Reading a nanobody's interface with an acyl-CoA thioesterase

The surface covered by the binder is mostly a face of beta strands, with loops at its edges, on an acyl-CoA thioesterase from Eubacteriales. It mixes aromatic and aliphatic side chains with charged ones. The binder is a nanobody of 112 residues that reaches this face with both its CDR loops and its framework. All structures and binding effects here come from computation, not from measurement.

Target sequence: MEVKTQKDSYTVMTELVLSSHVNGSGRLFGGQLMSWMDIAGAICAKRHANCEVVTASAHQLEFFNPALPNDIIIITAEIYNVGRTSMKVHVNVSVEEYGKDRNKTIKTCSAVFVYVAIDKDGIKHQVPKLRLEDGTVLGKSE

Starting nanobody: EVQLVESGGGLVQAGGSLRLSCVASGITLRDHVLAWYRQPPGNERDWVATIIGGSTDYADSVKGRFTVSRDNAKNTLYLQMNSLEPEDTATYYCWDVFDKIWGQGTLVTVSS

The two are predicted to dock like this:
Amino acid sequence: MEVKTQKDSYTVMTELVLSSHVNGSGRLFGGQLMSWMDIAGAICAKRHANCEVVTASAHQLEFFNPALPNDIIIITAEIYNVGRTSMKVHVNVSVEEYGKDRNKTIKTCSAVFVYVAIDKDGIKHQVPKLRLEDGTVLGKSE
Amino acid sequence: EVQLVESGGGLVQAGGSLRLSCVASGITLRDHVLAWYRQPPGNERDWVATIIGGSTDYADSVKGRFTVSRDNAKNTLYLQMNSLEPEDTATYYCWDVFDKIWGQGTLVTVSS
């Protein structure tokens, strides 16, 4: 029975918002952002499970601030819960403020994605348990 | 110092209701991802519910019976538990997902 930590799967993606990524109002297309968030979450889940994953659901916090063309966005994904075959991943998105203080970021949105591990035949696959920083172990045996 | 303190646990008969509270200090819960977990006696800690913004998600075993909510003015997370069953007996914990902080827990015992 394998046990992994949150750091074992923690994922950071950095994207540059291009004009092709924006909607008619000049803001980052919500569908594009969701796609990037799902990719980051899936990578995090694959790193935990060490196998293929499928997206089961997503829950999104409302946008705080829009992302605009030429913005740099930072997407972080961190696993926070596991079941027998499922993984809950918290995905955050923030924008680096261009041309000013490089340490300044503005939170754009947050979501929770649920992934399910599958084997090469598409059958649900058990995932490792998750050890949190305080030693708490999450997850279910068969 | 960040603390989460659960309260509202106790002994209740099957079919009854309880409301648990989780009061936060040292942080503002407004924009945090928050969750309830429970640990039945002698068993592993299990996820119960998550609240993120206006969105909620529940474990299948509690859907339709439990409701998670938040009062930002009181910096408090709630878990309303209705139609309680003996299988709901556990210590209930609140969790701030981002800050990785647990409360000390509140015991709920559901008798038949």
């Amino acid at each position: 029975m394998e046990v992994k930590t949150q750091k074992d799967s923690y994922t950071v993606m950095t994207e540059l918002v291009l004009s092709s990524h924006v909607n008619g109002s000049g803001r980052l297309f919500g569908g594009q952002l969701m796609s990037w968030m799902d990719i980051a979450g899936a990578i995090c889940a694959k790193r935990h499970a060490n196998c293929e994953v499928v997206t089961a659901s997503a829950h999104q916090l409302e946008f705080f601030n829009p992302a605009l063309p030429n913005d740099i966005i930072i997407i972080t994904a961190e696993i926070y819960n596991v079941g027998r075959t499922s993984m809950k991943v918290h995905v955050n998105v923030s924008v680096e403020e261009y041309g000013k203080d490089r340490n300044k970021t503005i939170k754009t949105c947050s979501a929770v994605f649920v992934y399910v591990a599958i084997d090469k035949d598409g059958i649900k696959h058990q995932v490792p348990k998750l050890r949190l920083e305080d030693g708490t172990v999450l997850g279910k045996s068969e | 110092e960040v603390q989460l303190v659960e309260s509202g646990g106790g002994l209740v008969q099957a079919g009854g209701s309880l409301r648990l509270s989780c009061v936060a200090s040292g942080i503002t819960l407004r924009d945090h991802v928050l969750a309830w977990y429970r640990q039945p006696p002698g068993n592993e800690r299990d996820w119960v519910a998550t609240i993120i913004g206006g969105s909620t998600d529940y474990a299948d075993s509690v859907k339709g019976r439990f409701t998670v909510s938040r009062d930002n003015a009181k910096n408090t997370l709630y878990l309303q538990m209705n139609s309680l069953e003996p299988e709901d007996t556990a210590t209930y914990y609140c969790w701030d997902v981002f800050d990785k902080i647990w409360g000390q827990g509140t015991l709920v015992t559901v008798s038949s």

Numbering runs sequentially along each chain, not by an antibody scheme. Every mutation is in the binder. Each variant is built on and compared with the reference, the best design so far, which is initially the starting nanobody.

Do serine 55 to histidine and valine 97 to isoleucine together make the association less stable?

Prediction: Yes, much less stable. In the reference, Ser55 in CDR2 hydrogen-bonds to target His59, and Val97 in CDR3 rests against target Tyr80 and His90. Both replacements are larger, but the variant has no reliable bound structure to show whether either causes crowding.

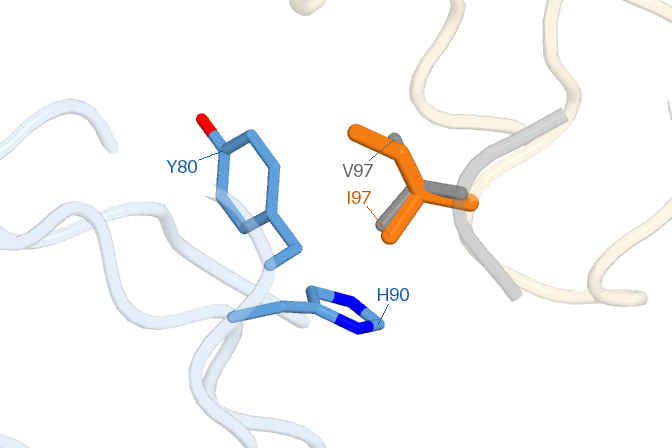
Valine 97 to isoleucine beside target Tyr80 and His90, with the old side chain gray, the new one orange and target residues blue. Dashes in these pictures mark polar contacts in a single prediction; the text follows the consensus of the predictions, so the two can differ.

Is binding better after aspartate 31 to glycine and glycine 53 to methionine, or not?

Prediction: Not better; it is far worse. Asp31 in CDR1 lies against target Phe64 and makes a backbone hydrogen bond with target Lys107, while Gly53 in CDR2 only grazes target Leu61. The mutations remove one side chain and add another where room may be scarce. No convincing complex emerges, and their effects cannot be separated.

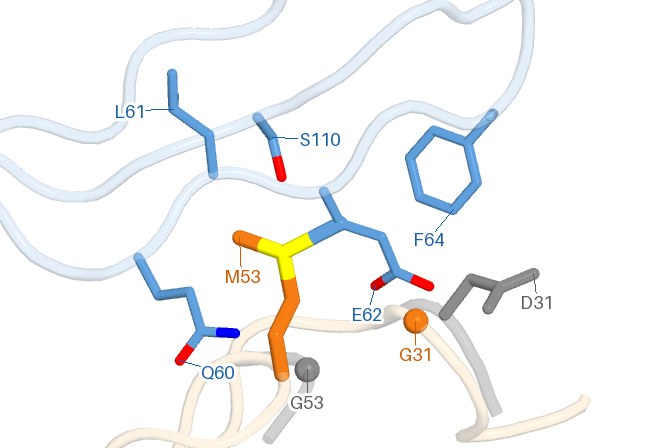
Aspartate 31 to glycine and glycine 53 to methionine near target Leu61, Glu62 and Phe64.

May I ask whether serine 55 to glycine with lysine 100 to tyrosine reduces the binder's hold on the target?

Prediction: Yes, the hold is greatly reduced. Lys100 in CDR3 forms salt bridges with target Glu78 and Glu133, which neutral tyrosine cannot do, and glycine lacks the hydroxyl that Ser55 offers target His59. Either loss could matter, though the variant's placement is too uncertain to tell.

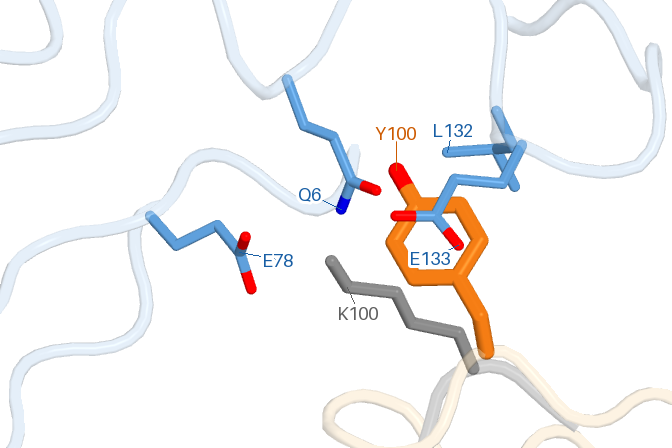
Lysine 100 to tyrosine, laid onto the reference pose, near target Glu78 and Glu133.

Up, down or flat: how does isoleucine 52 to leucine affect binding?

Prediction: Down, sharply. Ile52 in CDR2 sits against target His59, Leu61, Ser110 and Ala111. Leucine is the same size but branches farther from the backbone, so shape may matter in this setting. The model cannot place the variant with confidence.

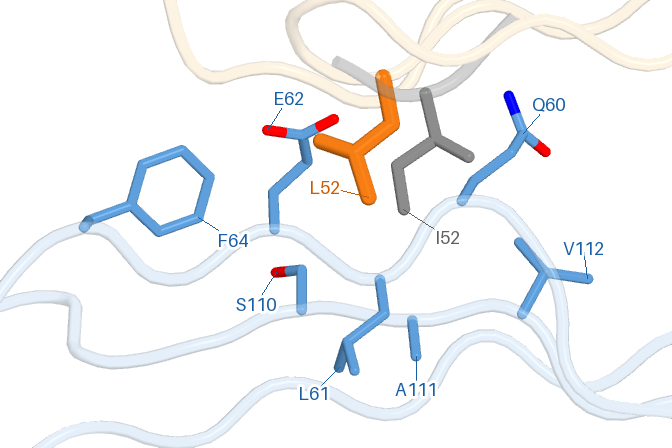
Isoleucine 52 to leucine near target Leu61, Ser110, Ala111 and Val112.

Is threonine 50 to tryptophan favourable or unfavourable for binding?

Prediction: Strongly unfavourable. Thr50 in CDR2 hydrogen-bonds to target Tyr80. Tryptophan replaces its small, hydroxyl-bearing side chain with a broad double ring, which probably forfeits that bond and may not fit. No dependable complex results.

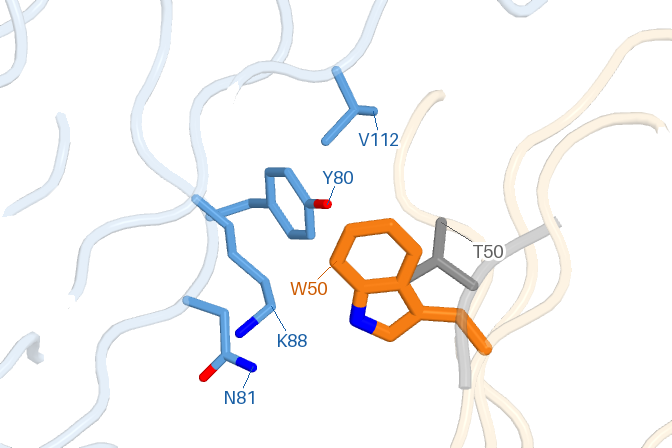
Threonine 50 to tryptophan near target Tyr80, Asn81, Lys88 and Val112.

Does the variant with glycine 53 to tyrosine and aspartate 57 to asparagine bind more strongly?

Prediction: No, it appears to bind far more weakly. Asp57 in CDR2 touches target His59 and pairs with the positive charge of target Lys88. Asparagine keeps the shape but drops the charge, while tyrosine adds a ring near target Leu61. With no trustworthy bound structure, both remain suspects.

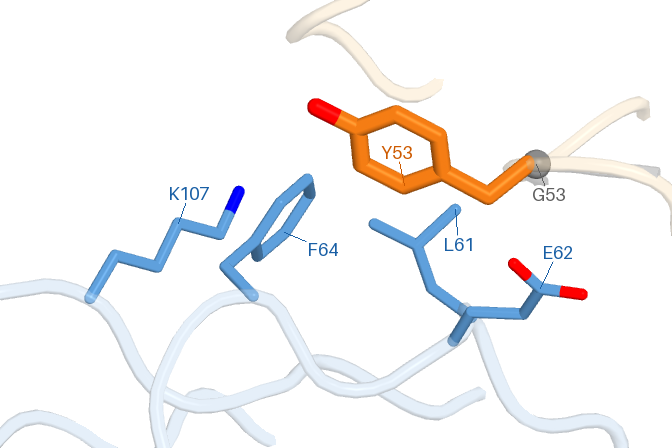
Glycine 53 to tyrosine, laid onto the reference pose, near target Leu61, Glu62 and Phe64.

Does isoleucine 52 to valine make the association less stable?

Prediction: Yes, it becomes less stable. Val52 still meets target His59 and Leu61 and picks up target Val112, but loses target Ser110 and Ala111. Being a carbon shorter, it probably fills this patch less completely.

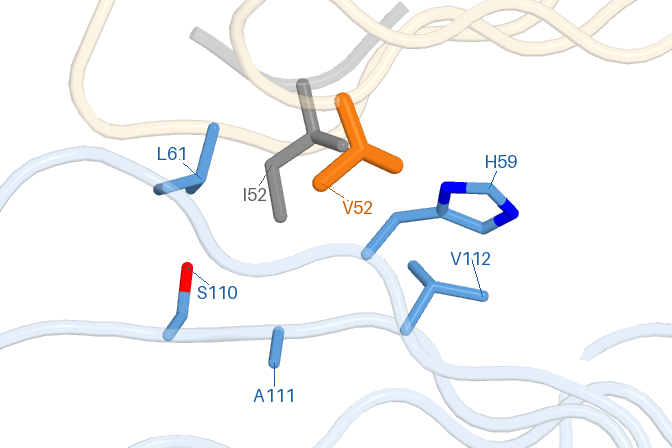
Isoleucine 52 to valine among target His59, Leu61, Ser110, Ala111 and Val112.

Is binding better after glycine 53 to leucine and aspartate 57 to serine, or not?

Prediction: No, it is much worse. Serine cannot keep the salt bridge from Asp57 to target Lys88, and leucine puts bulk where Gly53 just brushes target Leu61. These changes again come together, and the complex is too uncertain to assign blame.

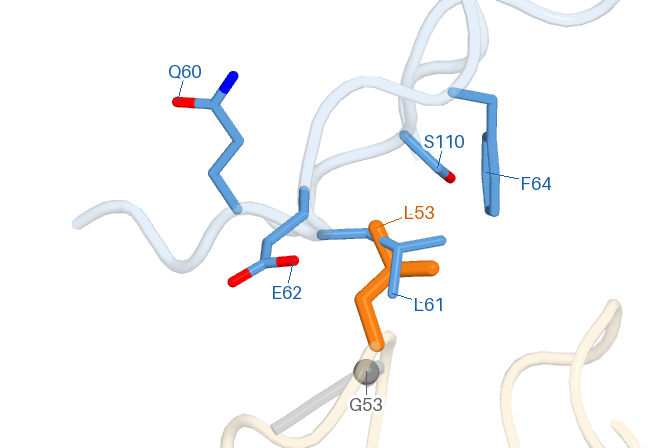
Glycine 53 to leucine, laid onto the reference pose, near target Gln60, Leu61 and Glu62.

If you don't mind my asking, does threonine 50 to tyrosine with serine 55 to alanine loosen the binder's hold?

Prediction: Yes, severely. Tyrosine carries its hydroxyl much farther out than Thr50, probably spoiling the hydrogen bond to target Tyr80. Alanine has no hydroxyl for target His59. No credible arrangement of the chains emerges to show which matters more.

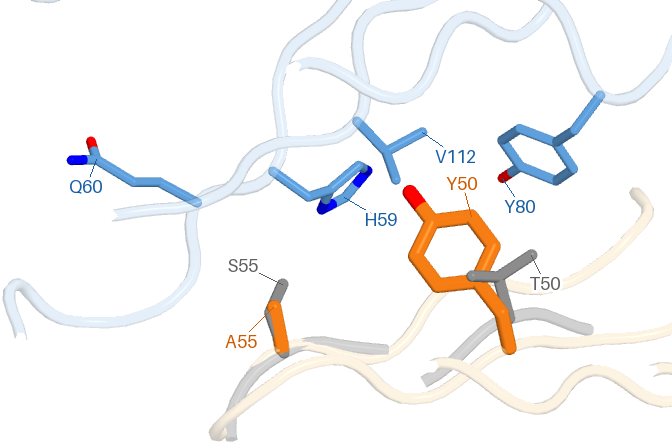
Threonine 50 to tyrosine and serine 55 to alanine, laid onto the reference pose, near target His59 and Tyr80.

Up, down or flat: how does isoleucine 52 to leucine with serine 55 to histidine affect binding?

Prediction: Up. Leu52 keeps target Leu61, Ser110 and Ala111, gives up target His59, and adds target Gln60 and Val112. His55 hydrogen-bonds to target His59, as serine did, and also packs against it. Binder Asp31 shifts from target Phe64 to Phe63.

Leucine alone was predicted to be far worse, as was histidine alongside isoleucine 97, so the gain is best assigned to the pair. Perhaps the histidine ring takes over the packing that leucine leaves behind. This variant becomes the reference, and both mutations carry forward.

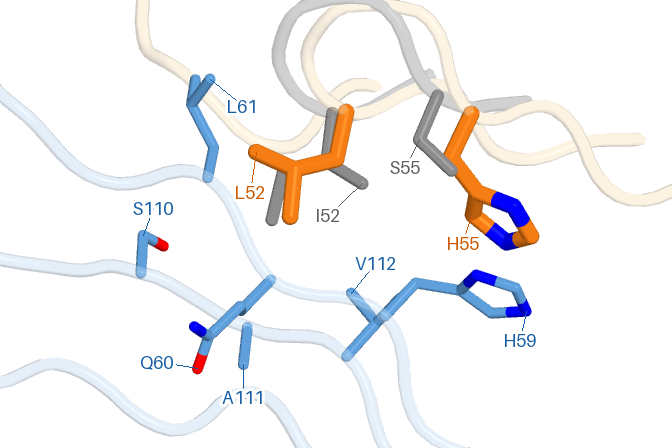
Isoleucine 52 to leucine and serine 55 to histidine beside target His59, Gln60, Leu61 and Val112.

Is threonine 50 to valine favourable or unfavourable for binding?

Prediction: Very unfavourable. Valine nearly matches threonine in shape but has a methyl in place of the hydroxyl, so it cannot hydrogen-bond to target Tyr80. Although the variant has no secure placement, this suggests that the bond itself matters, which also fits the tryptophan and tyrosine results.

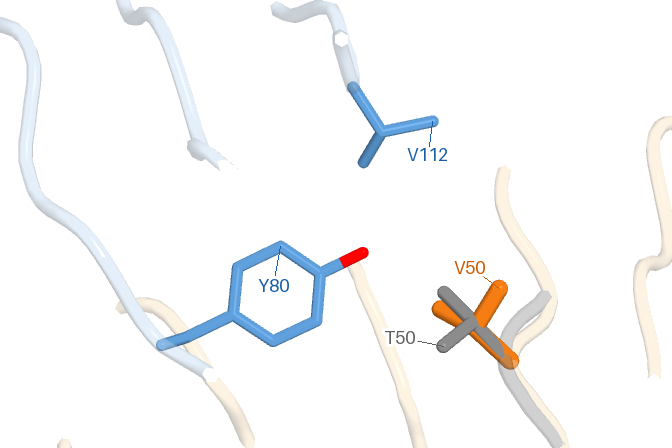
Threonine 50 to valine near target Tyr80 and Val112.

Does the variant with aspartate 31 to lysine and aspartate 57 to isoleucine bind more strongly?

Prediction: No, it appears much weaker. Lysine reverses the charge at a position touching target Phe63, and isoleucine removes the partner of target Lys88. The bound structure is unresolved. Every variant lacking Asp57 has fared badly, but always with a second mutation, so its importance remains an inference.

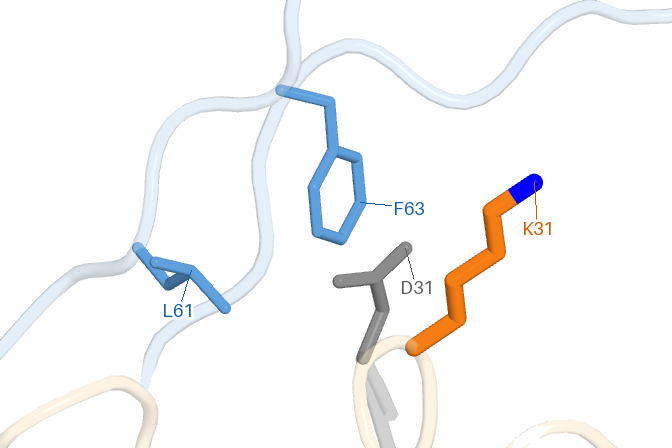
Aspartate 31 to lysine, laid onto the reference pose, near target Leu61 and Phe63.

Does valine 97 to isoleucine, on its own, make the association less stable?

Prediction: Yes, stability falls. Ile97 meets the same target residues, Tyr80 and His90, while binder Leu52 loses touch with target Ser110. The extra carbon finds no new partner and may nudge the binder out of its best fit.

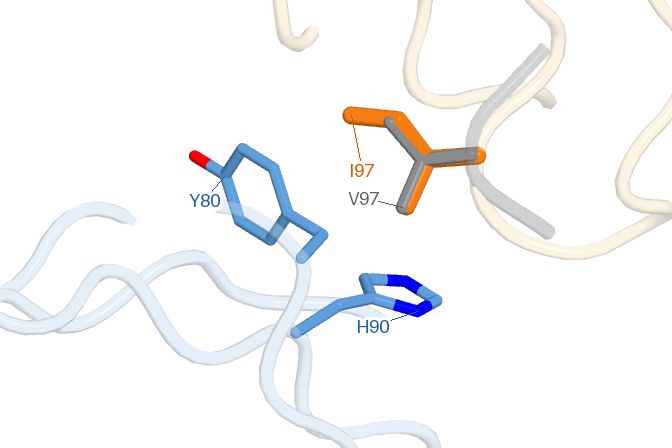
Valine 97 to isoleucine beside target Tyr80 and His90.

Is binding better after lysine 100 to arginine, or not?

Prediction: No, it is far worse. Arginine keeps the positive charge that Lys100 presents to target Glu78 and Glu133, yet no reliable complex forms in the model. Charge alone seems insufficient; lysine's compact tip may suit this site better than a broad, flat guanidinium group.

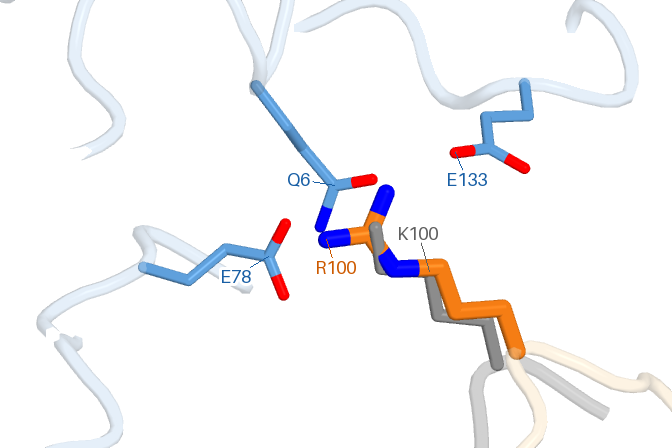
Lysine 100 to arginine, laid onto the reference pose, near target Gln6, Glu78 and Glu133.

May I ask whether phenylalanine 98 to methionine reduces the binder's hold?

Prediction: No, the hold becomes firmer. Phe98 in CDR3 lies against target His90 and Asn92. Met98 keeps His90 and trades Asn92 for target Lys107, and the binder's framework Tyr37 gains a hydrogen bond to target Asn81. A flexible hydrophobic chain may let the binder settle better than a rigid ring does. This variant becomes the reference.

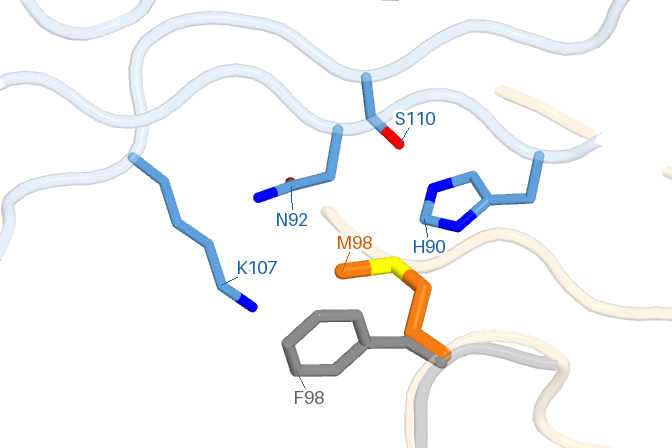
Phenylalanine 98 to methionine near target His90, Asn92 and Lys107.

Up, down or flat: how does glycine 53 to aspartate affect binding?

Prediction: Down. The light contact between Gly53 and target Leu61 goes, and Asp53 finds no lasting partner. A negative charge may be unwelcome near that leucine and target Glu62, or the loop may need glycine's backbone freedom.

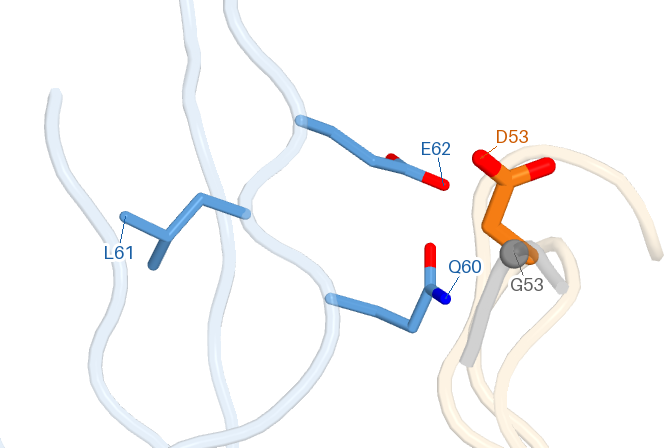
Glycine 53 to aspartate near target Gln60, Leu61 and Glu62.

Is glycine 53 to asparagine favourable or unfavourable for binding?

Prediction: Unfavourable. Asn53 does pack against target Leu61, but binder Val97 loses its contact with target His90. Since a neutral side chain also does worse, limited room or backbone shape explains this position better than charge alone.

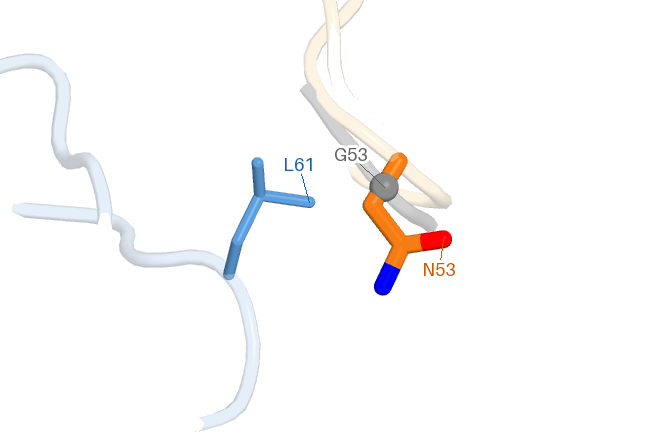
Glycine 53 to asparagine beside target Leu61.

The best design overall carries isoleucine 52 to leucine, serine 55 to histidine and phenylalanine 98 to methionine. It is predicted to bind far better than the starting nanobody, with moderate confidence in the modelled interface.

Final nanobody: EVQLVESGGGLVQAGGSLRLSCVASGITLRDHVLAWYRQPPGNERDWVATILGGHTDYADSVKGRFTVSRDNAKNTLYLQMNSLEPEDTATYYCWDVMDKIWGQGTLVTVSS

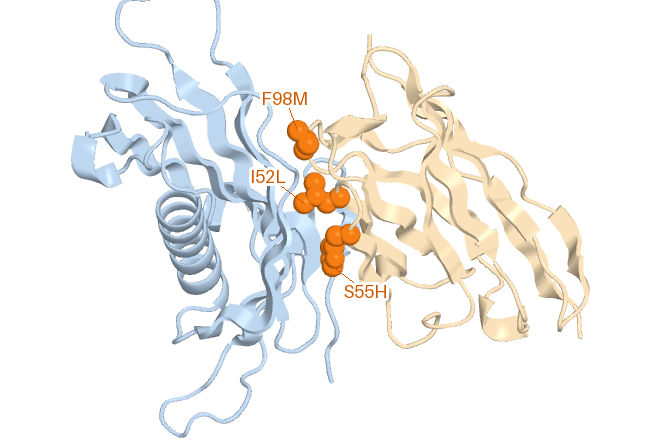
The whole final complex, with the target pale blue, the binder pale orange and the side chains that differ from the start as orange spheres.

What does this target want from a binder? In CDR2, the predictions favour a small hydroxyl-bearing threonine at 50 for target Tyr80, and glycine at 53. They favour leucine at 52, against the stretches around target Leu61 and Ala111, when it is paired with histidine at 55 for target His59. Aspartate at 57 seems worth keeping for target Lys88, though it was never changed alone. In CDR3, they favour compact valine at 97 and flexible methionine at 98 around target His90, and lysine at 100 for target Glu78 and Glu133.

Unmutated binder residues complete the modelled interface. Val33 meets target His90 and Val112, Tyr37 and Trp47 flank target Asn81, and Trp95 and Trp102 cover target Leu132. Arg45 rests on target Thr136, and Asp46 pairs with target Lys140.

The predictions argue against losing the hydroxyl or adding a ring at binder position 50, shortening 52, adding a side chain at 53, enlarging 97 or replacing the lysine at 100. Even conservative swaps can be costly here, and neighbouring mutations are best judged together.